Mutations in a nanobody designed against a Bdellovibrionota Hpt domain-containing protein

Target sequence: MEVPEAMQTRYVERRKQDLEVCRKNLALQKFSELEKVGHQLKGNGVTFGFDDISVIGKRMEVAAAEANVHEMEKALKDLSHWVKQHLN

Starting nanobody: QVQLAESGGGLVQPGGSLRLSCSASGGVSSIGSMGWYRQAPGKQRELVASILIESGGSTNYADSVKGRFTISRDNVEKRVYLEMNNLKPEDTAVYYCNALAIKRIYWGQGTQVTVSS

In silico complex, binder last:
Amino acid sequence: MEVPEAMQTRYVERRKQDLEVCRKNLALQKFSELEKVGHQLKGNGVTFGFDDISVIGKRMEVAAAEANVHEMEKALKDLSHWVKQHLN
Amino acid sequence: QVQLAESGGGLVQPGGSLRLSCSASGGVSSIGSMGWYRQAPGKQRELVASILIESGGSTNYADSVKGRFTISRDNVEKRVYLEMNNLKPEDTAVYYCNALAIKRIYWGQGTQVTVSS
């Protein structure tokens, strides 16, 4: 399904906001908040045709449930790269 | 590696107070935050309070302890405290200190807190 350009722009901007909030939540060990965002990305990535976002979301959800900081940092790094690739 | 040592647990009557202490040693320069979690029998481990070790010292508290518990720090010695007031039987749990480093969370062995008549 092709997503209109304006919707894609809004989707990417929200992921940029998610990234910023997630880094703050990780610093304060708010793993339940990280799990919520992971769950949301897992679902909405498929809806918007961004399977890589759904994969990142699942990784975040699992990492948060296990308090796995290393895997969370890796997932957030991948989210950061995704956002940079799509802001143009 | 980071090693964590908790102290200050014990038995207290409802309405009483306890102060938990946790000191970090080893590779402490990489610690960004420290916190307290608790686990009651048959329940999942839950966050009680956390504090950034950086300047500013932002804190976070579980709703169930807000206004009763206070987390604080001594950045010189990489030590945090949990001051627990107006304790209730539902606060009974093993309390664990933790430390969040860049790529890893470290846990102490836990200290028992029992609130009972």

The site comprises the target's helical residues L26, A27, L28, F31, V69, H70 and E73 and loop residues Q29, K30 and A67. Numbering is sequential along each chain and follows no antibody scheme. All structures and effects on binding here are computed, and none is measured.

In the starting model, the binder's S33, Y37 and N98 hydrogen-bond to target Q29, while its S33 and S50 bond to the backbone of target A27 and L28, respectively. Binder L52 rests on target A27 and L28, and binder N60 on target K30. In CDR3, L100 covers target A27, Q29 and V69, and I105 meets target F31 and V69. Each variant is compared with the parent sequence, the best design so far.

Where I105E is made in CDR3, the binder's predicted affinity slips. The isoleucine lies against target F31 and V69, whereas the glutamate variant has no reliable placement. Burying a carboxylate against these nonpolar side chains would probably cost hydration with little in return.

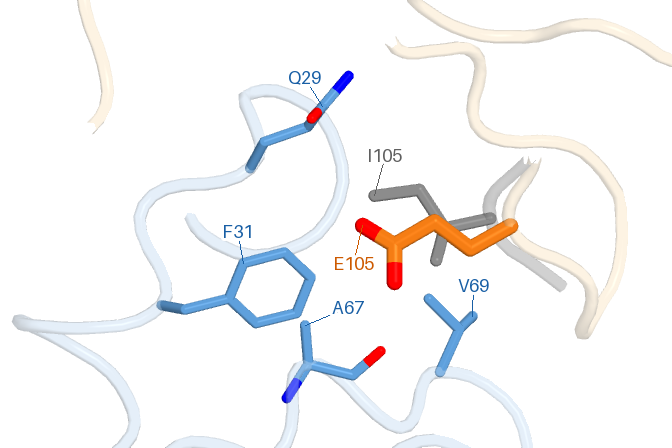
I105E laid onto the parent's pose near target Q29, F31, A67 and V69, with the old side chain gray, the new one orange and target residues blue. These views use one predicted model apiece and draw its polar contacts as dashes; the text counts only contacts that most of the models share.

Introducing G35H in CDR1 and I105R in CDR3 lowers the predicted affinity. The pose becomes uncertain. Histidine adds bulk where glycine only grazes target Q29, and arginine brings charge to target F31 and V69. Either could be responsible.

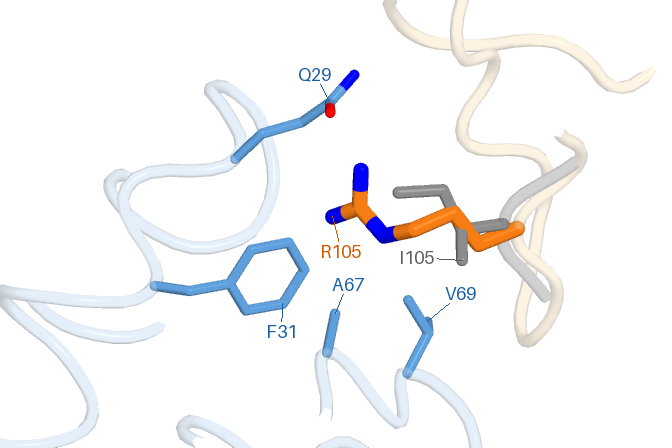
I105R laid onto the parent's pose, with target Q29, F31, A67 and V69.

On this prediction, S50Y in CDR2 with R104S in CDR3 would make binding weaker. No dependable complex emerges. The binder's S50 bonds to the backbone of target L28, and a tyrosine hydroxyl reaches too far to stand in easily. Binder R104 only brushes target V69, so the lost serine is the likelier cause, though the mutations are not separated.

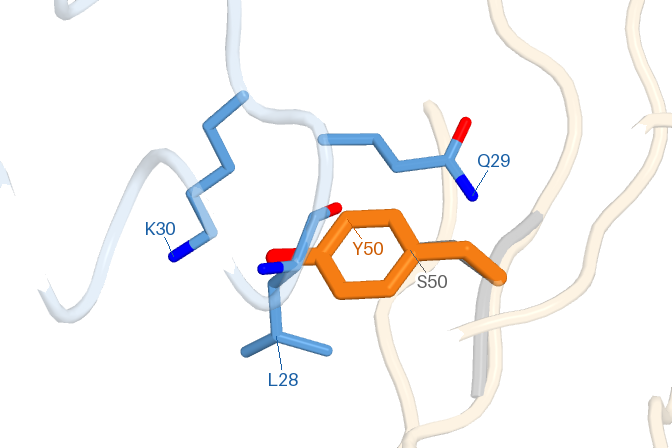
S50Y laid onto the parent's pose, with target L28, Q29 and K30.

In the model, L100Y in CDR3 seems unfavorable to binding when placed in the parent sequence. Leucine fits against target A27, Q29 and V69, but the tyrosine variant is not placed with confidence. The larger, stiffer side chain may be hard to accommodate in this particular background.

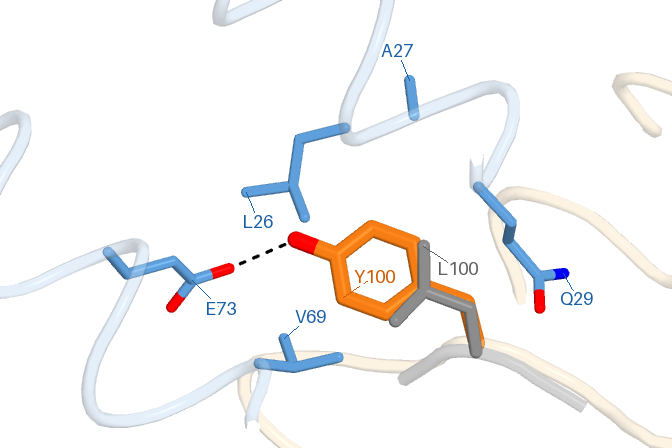
L100Y, with target L26, A27, Q29, V69 and E73.

With S58Y in CDR2, the computed affinity falls. Serine sits at the edge of target L28. An aromatic ring might in principle extend that contact, but the pose is left unresolved, perhaps because the ring does not suit the space.

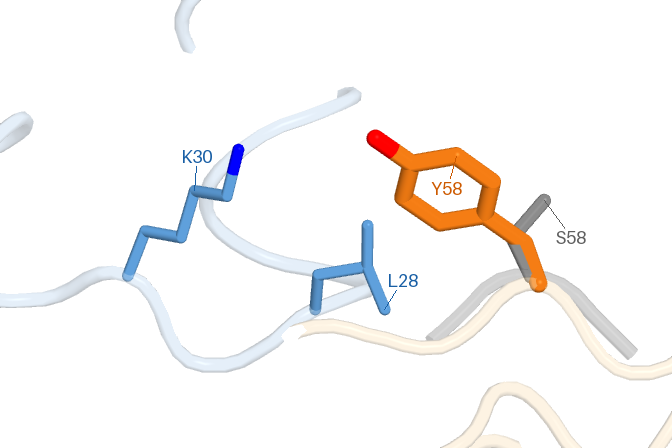
S58Y laid onto the parent's pose, with target L28 and K30.

Introducing A101E and I102V into CDR3 keeps the predicted affinity about the same. Neither original residue holds a steady contact with the target. The new glutamate has none either, and the valine only skims target V69 and E73. Both positions look peripheral, and the parent sequence is kept.

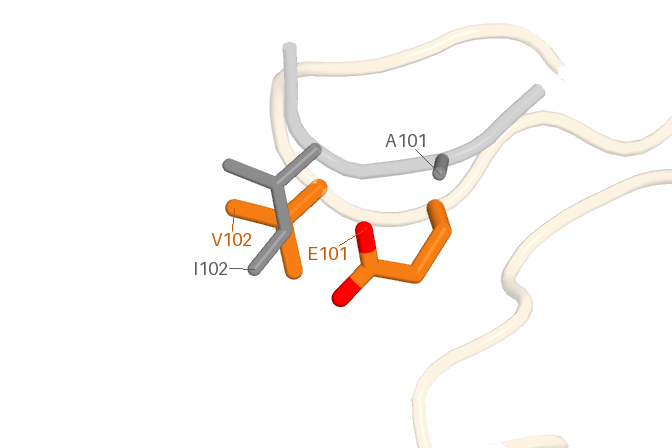
I102V and A101E, with no target residue close enough to be drawn.

On this prediction, S33R in CDR1 would weaken binding. The serine makes hydrogen bonds to both the backbone of target A27 and target Q29. Arginine can donate hydrogen bonds too, but is probably too long to make these ones, and the variant finds no convincing position.

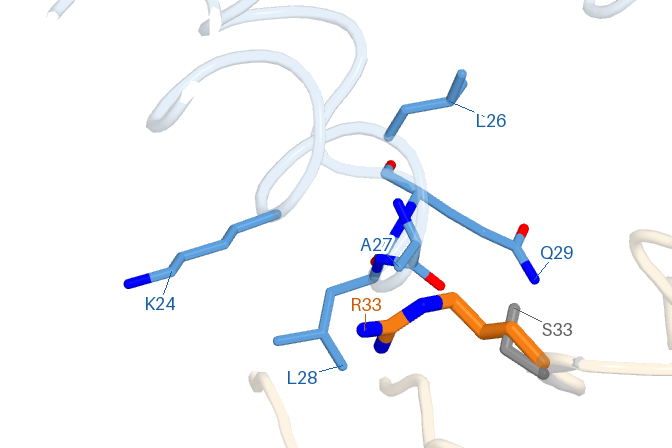
S33R laid onto the parent's pose, with target K24, L26, A27, L28 and Q29.

The CDR3 mutation L100A appears unfavorable to modelled binding. A methyl group is unlikely to span target A27, Q29 and V69 as leucine does, and the docking becomes doubtful. Simply making this side chain smaller does not help.

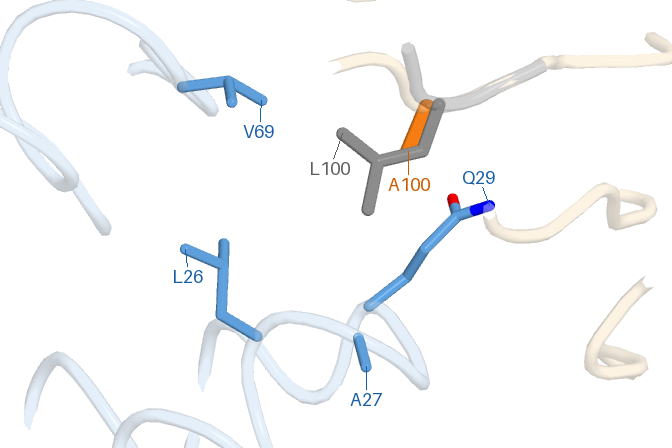
L100A laid onto the parent's pose, with target L26, A27, Q29 and V69.

Where S50L in CDR2 and K103Q in CDR3 are made, the expected affinity drops. The model cannot settle the complex. Leucine has no hydroxyl to bond with the backbone of target L28, while the lysine being replaced has only glancing contact with target V69 and H70. Suspicion again falls on the binder's position 50, without proof.

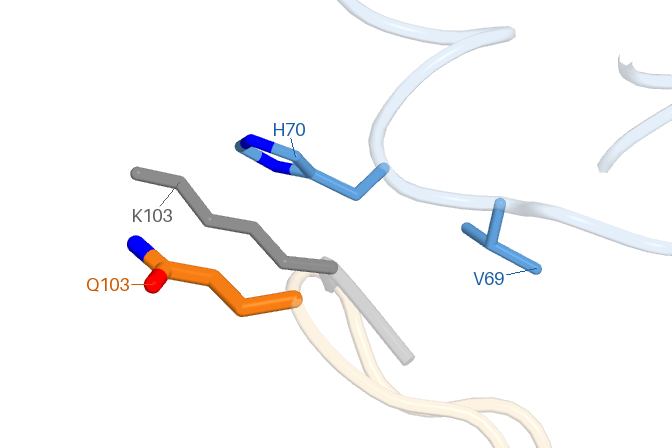
K103Q laid onto the parent's pose, with target V69 and H70.

Introducing S33Y in CDR1 and S50K in CDR2 reduces the computed affinity. Both serines, which bond to the target backbone at A27 and L28, give way to long side chains, and no trustworthy pose remains. This fits a need for short polar groups here, though the cost cannot be divided between them.

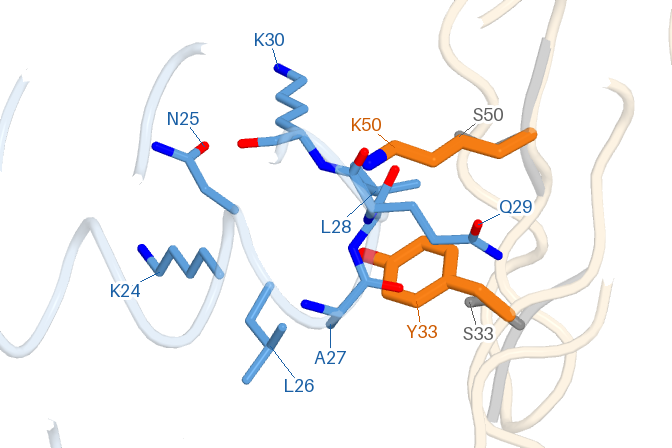
S33Y and S50K laid onto the parent's pose, with target K24, N25, L26, A27, L28, Q29 and K30.

G35Y in CDR1 is predicted to make binding weaker. The binder's placement becomes unclear. Although glycine hardly contacts target Q29, its lack of a side chain may leave room for that glutamine to reach its hydrogen-bond partners on the binder.

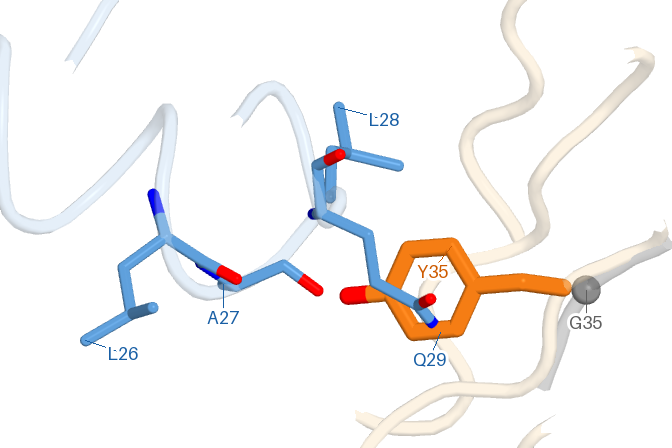
G35Y laid onto the parent's pose, with target L26, A27, L28 and Q29.

It seems that I105L in CDR3 is highly favorable to predicted binding. Leucine meets the same target residues as isoleucine, F31 and V69, so the contacts alone do not explain the large gain. Moving the branch one carbon farther from the backbone may let it sit better on this nonpolar patch. The I105L variant becomes the parent sequence.

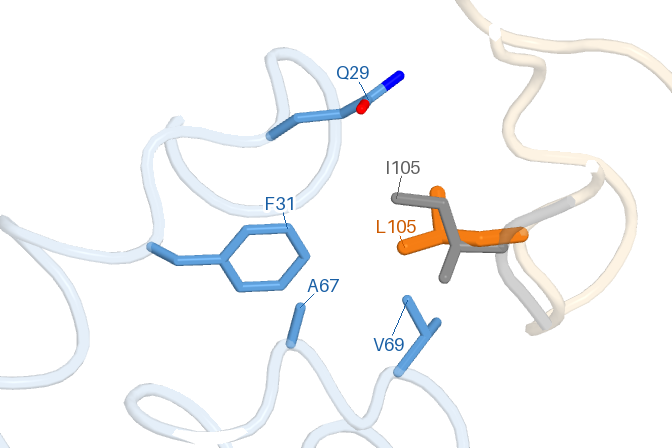
I105L, with target Q29, F31, A67 and V69.

Where L52F in CDR2 and L105I in CDR3 are made, the predicted affinity falls steeply. The pose is no longer secure. Phenylalanine may crowd target A27 and L28, where leucine rests, but restoring isoleucine against target F31 and V69 undoes a large gain and could explain much of the drop.

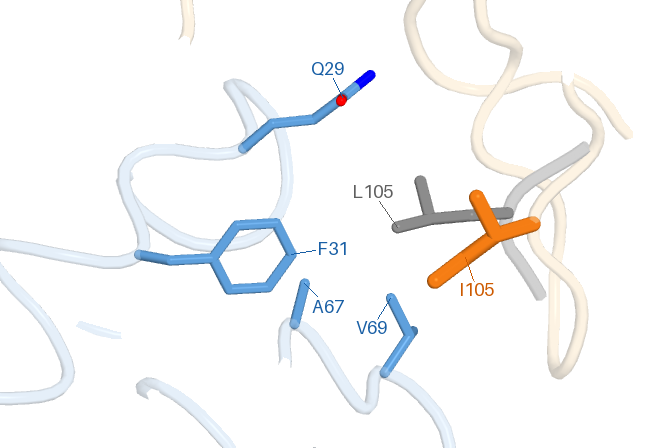
L105I laid onto the parent's pose, with target Q29, F31, A67 and V69.

Introducing G35A in CDR1 and L52P in CDR2 greatly lowers the modelled affinity. No reliable arrangement is found. Alanine adds a methyl group near target Q29, while proline removes the leucine covering target A27 and L28 and constrains the binder's backbone. Either or both may do the damage.

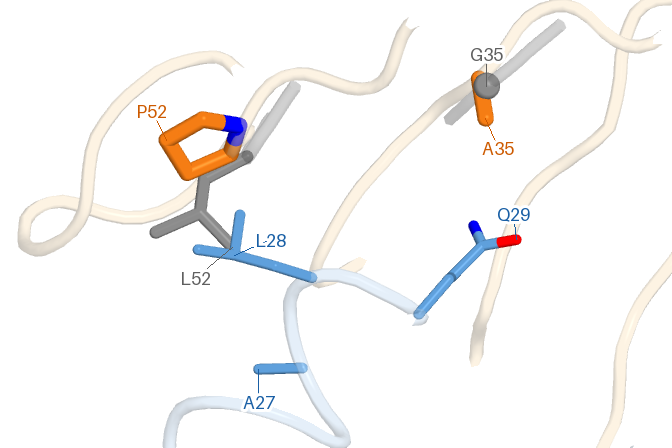
L52P and G35A, with target A27, L28 and Q29.

On this prediction, S58E in CDR2 with L100Y in CDR3 would make binding stronger. Glutamate presses against target L28, which serine only grazed, presumably using its methylene groups. Binder N60 also gains contact with that leucine. Tyrosine keeps the contacts with target A27, Q29 and V69, reaches target L26 and hydrogen-bonds to target E73.

L100Y alone was predicted to hurt the starting design, so its fit may depend on the binder's L105, E58 or both. Neither new mutation can take sole credit, and both enter the parent sequence.

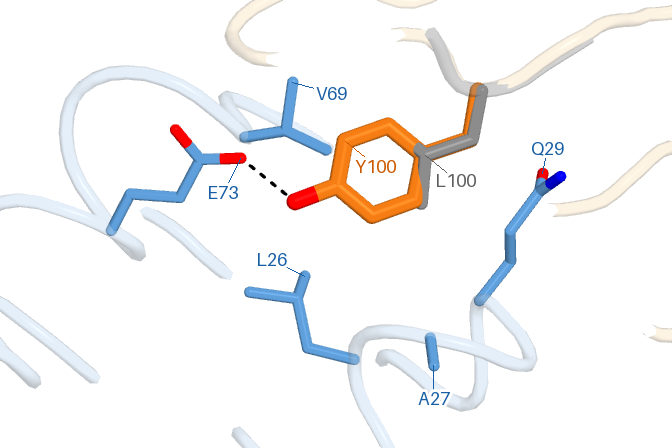
L100Y, with target L26, A27, Q29, V69 and E73.

Together, T59I in CDR2 and Y100S in CDR3 seem very unfavorable to computed binding. The complex loses its defined pose. Serine keeps a hydroxyl but probably cannot reach target E73 or replace the ring's broad contact. The threonine only brushes target L28, making Y100S the more plausible cause, though T59I may contribute.

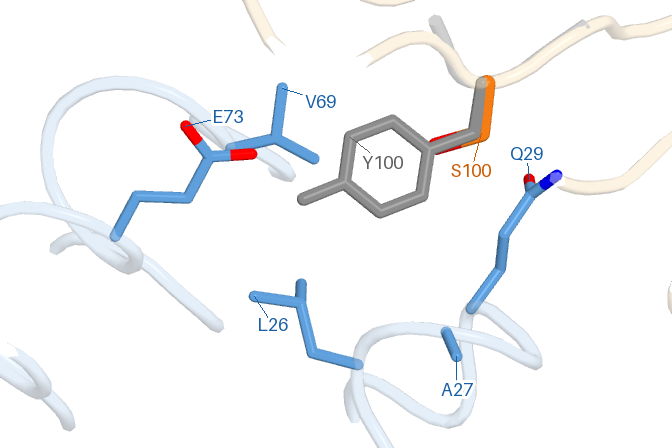
Y100S laid onto the parent's pose, with target L26, A27, Q29, V69 and E73.

With E58Y in CDR2, the expected affinity drops sharply. Glutamate lies against target L28, while the tyrosine variant cannot be positioned reliably. Tyrosine here has now fared worse than both serine and glutamate, suggesting that a bulky ring fits poorly.

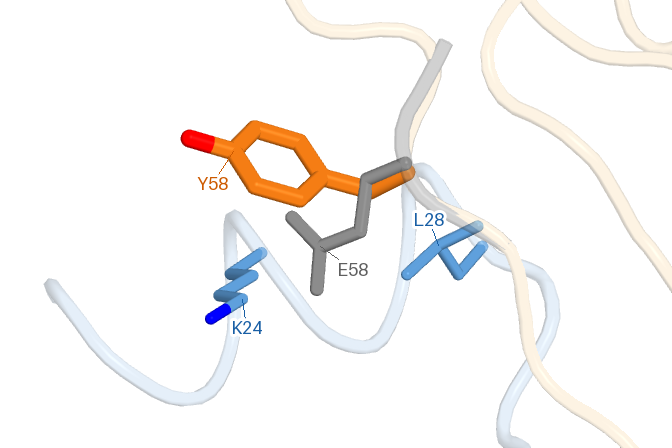
E58Y laid onto the parent's pose, with target K24 and L28.

Introducing R104F into CDR3 raises the predicted affinity. Both side chains make only marginal contact with target V69, so the contacts offer no clear explanation. Removing a charge or changing the loop's preferred shape might help indirectly. R104F is carried into the parent sequence.

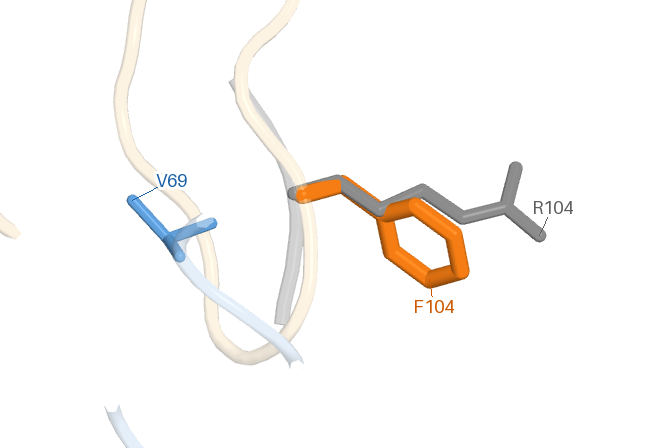
R104F, with target V69.

On this prediction, Y100R in CDR3 would make binding much weaker. Tyrosine now lies across target L26, A27, Q29, V69 and E73 and hydrogen-bonds to that glutamate. Arginine could in principle form a salt bridge there, but no credible pose results. A flexible, charged chain is probably a poor cover for this largely nonpolar surface.

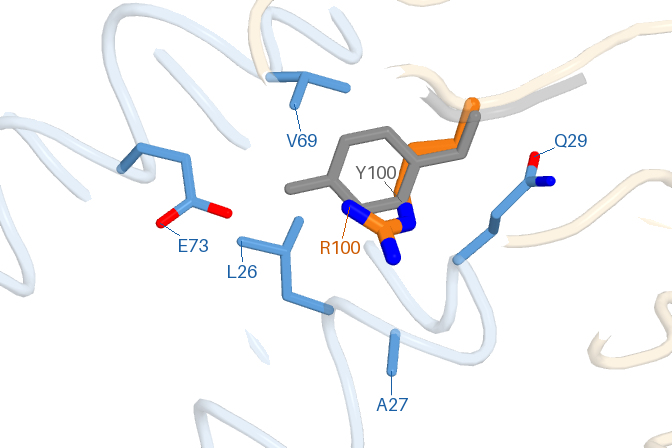
Y100R laid onto the parent's pose, with target L26, A27, Q29, V69 and E73.

The best design overall carries S58E, L100Y, R104F and I105L: QVQLAESGGGLVQPGGSLRLSCSASGGVSSIGSMGWYRQAPGKQRELVASILIESGGETNYADSVKGRFTISRDNVEKRVYLEMNNLKPEDTAVYYCNAYAIKFLYWGQGTQVTVSS

It is predicted to bind far better than the starting nanobody, with moderate confidence in the interface. The original hydrogen bonds remain. The binder's S50 now also rests on target L28, and its K103 lies against target H70 and makes a backbone hydrogen bond to target E73.

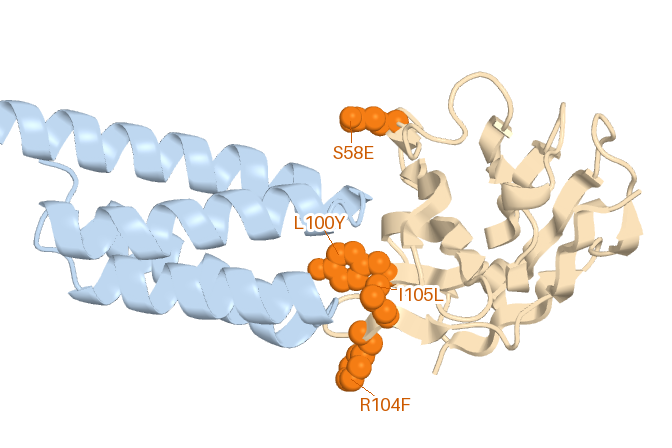
The whole final complex, with the target pale blue, the binder pale orange and side chains that differ from the start as orange spheres.

For this target, the predictions favor a polar center with close-fitting nonpolar contacts around it. Target Q29 and the neighboring backbone are held by the binder's S33, S50, Y37 and N98, although the last two were never varied. Short polar side chains appear to suit binder positions 33 and 50, with glycine leaving space at 35.

Around that center, the predictions favor leucine at binder position 105 against target F31 and V69, and keeping leucine at 52 against target A27 and L28. Tyrosine at binder position 100, reaching from target L26 to E73, is favored in combination with the binder's E58 and L105. Phenylalanine helps at binder position 104 for unclear reasons, while 101 and 102 appear tolerant.

On the binder, the predictions argue against bulk at 33, 35 and 50, tyrosine at 58, charge at 105, and small residues or arginine at 100. Some of these cautions rest on paired mutations, and since the weaker variants lack reliable poses, the structural reasons remain inferences.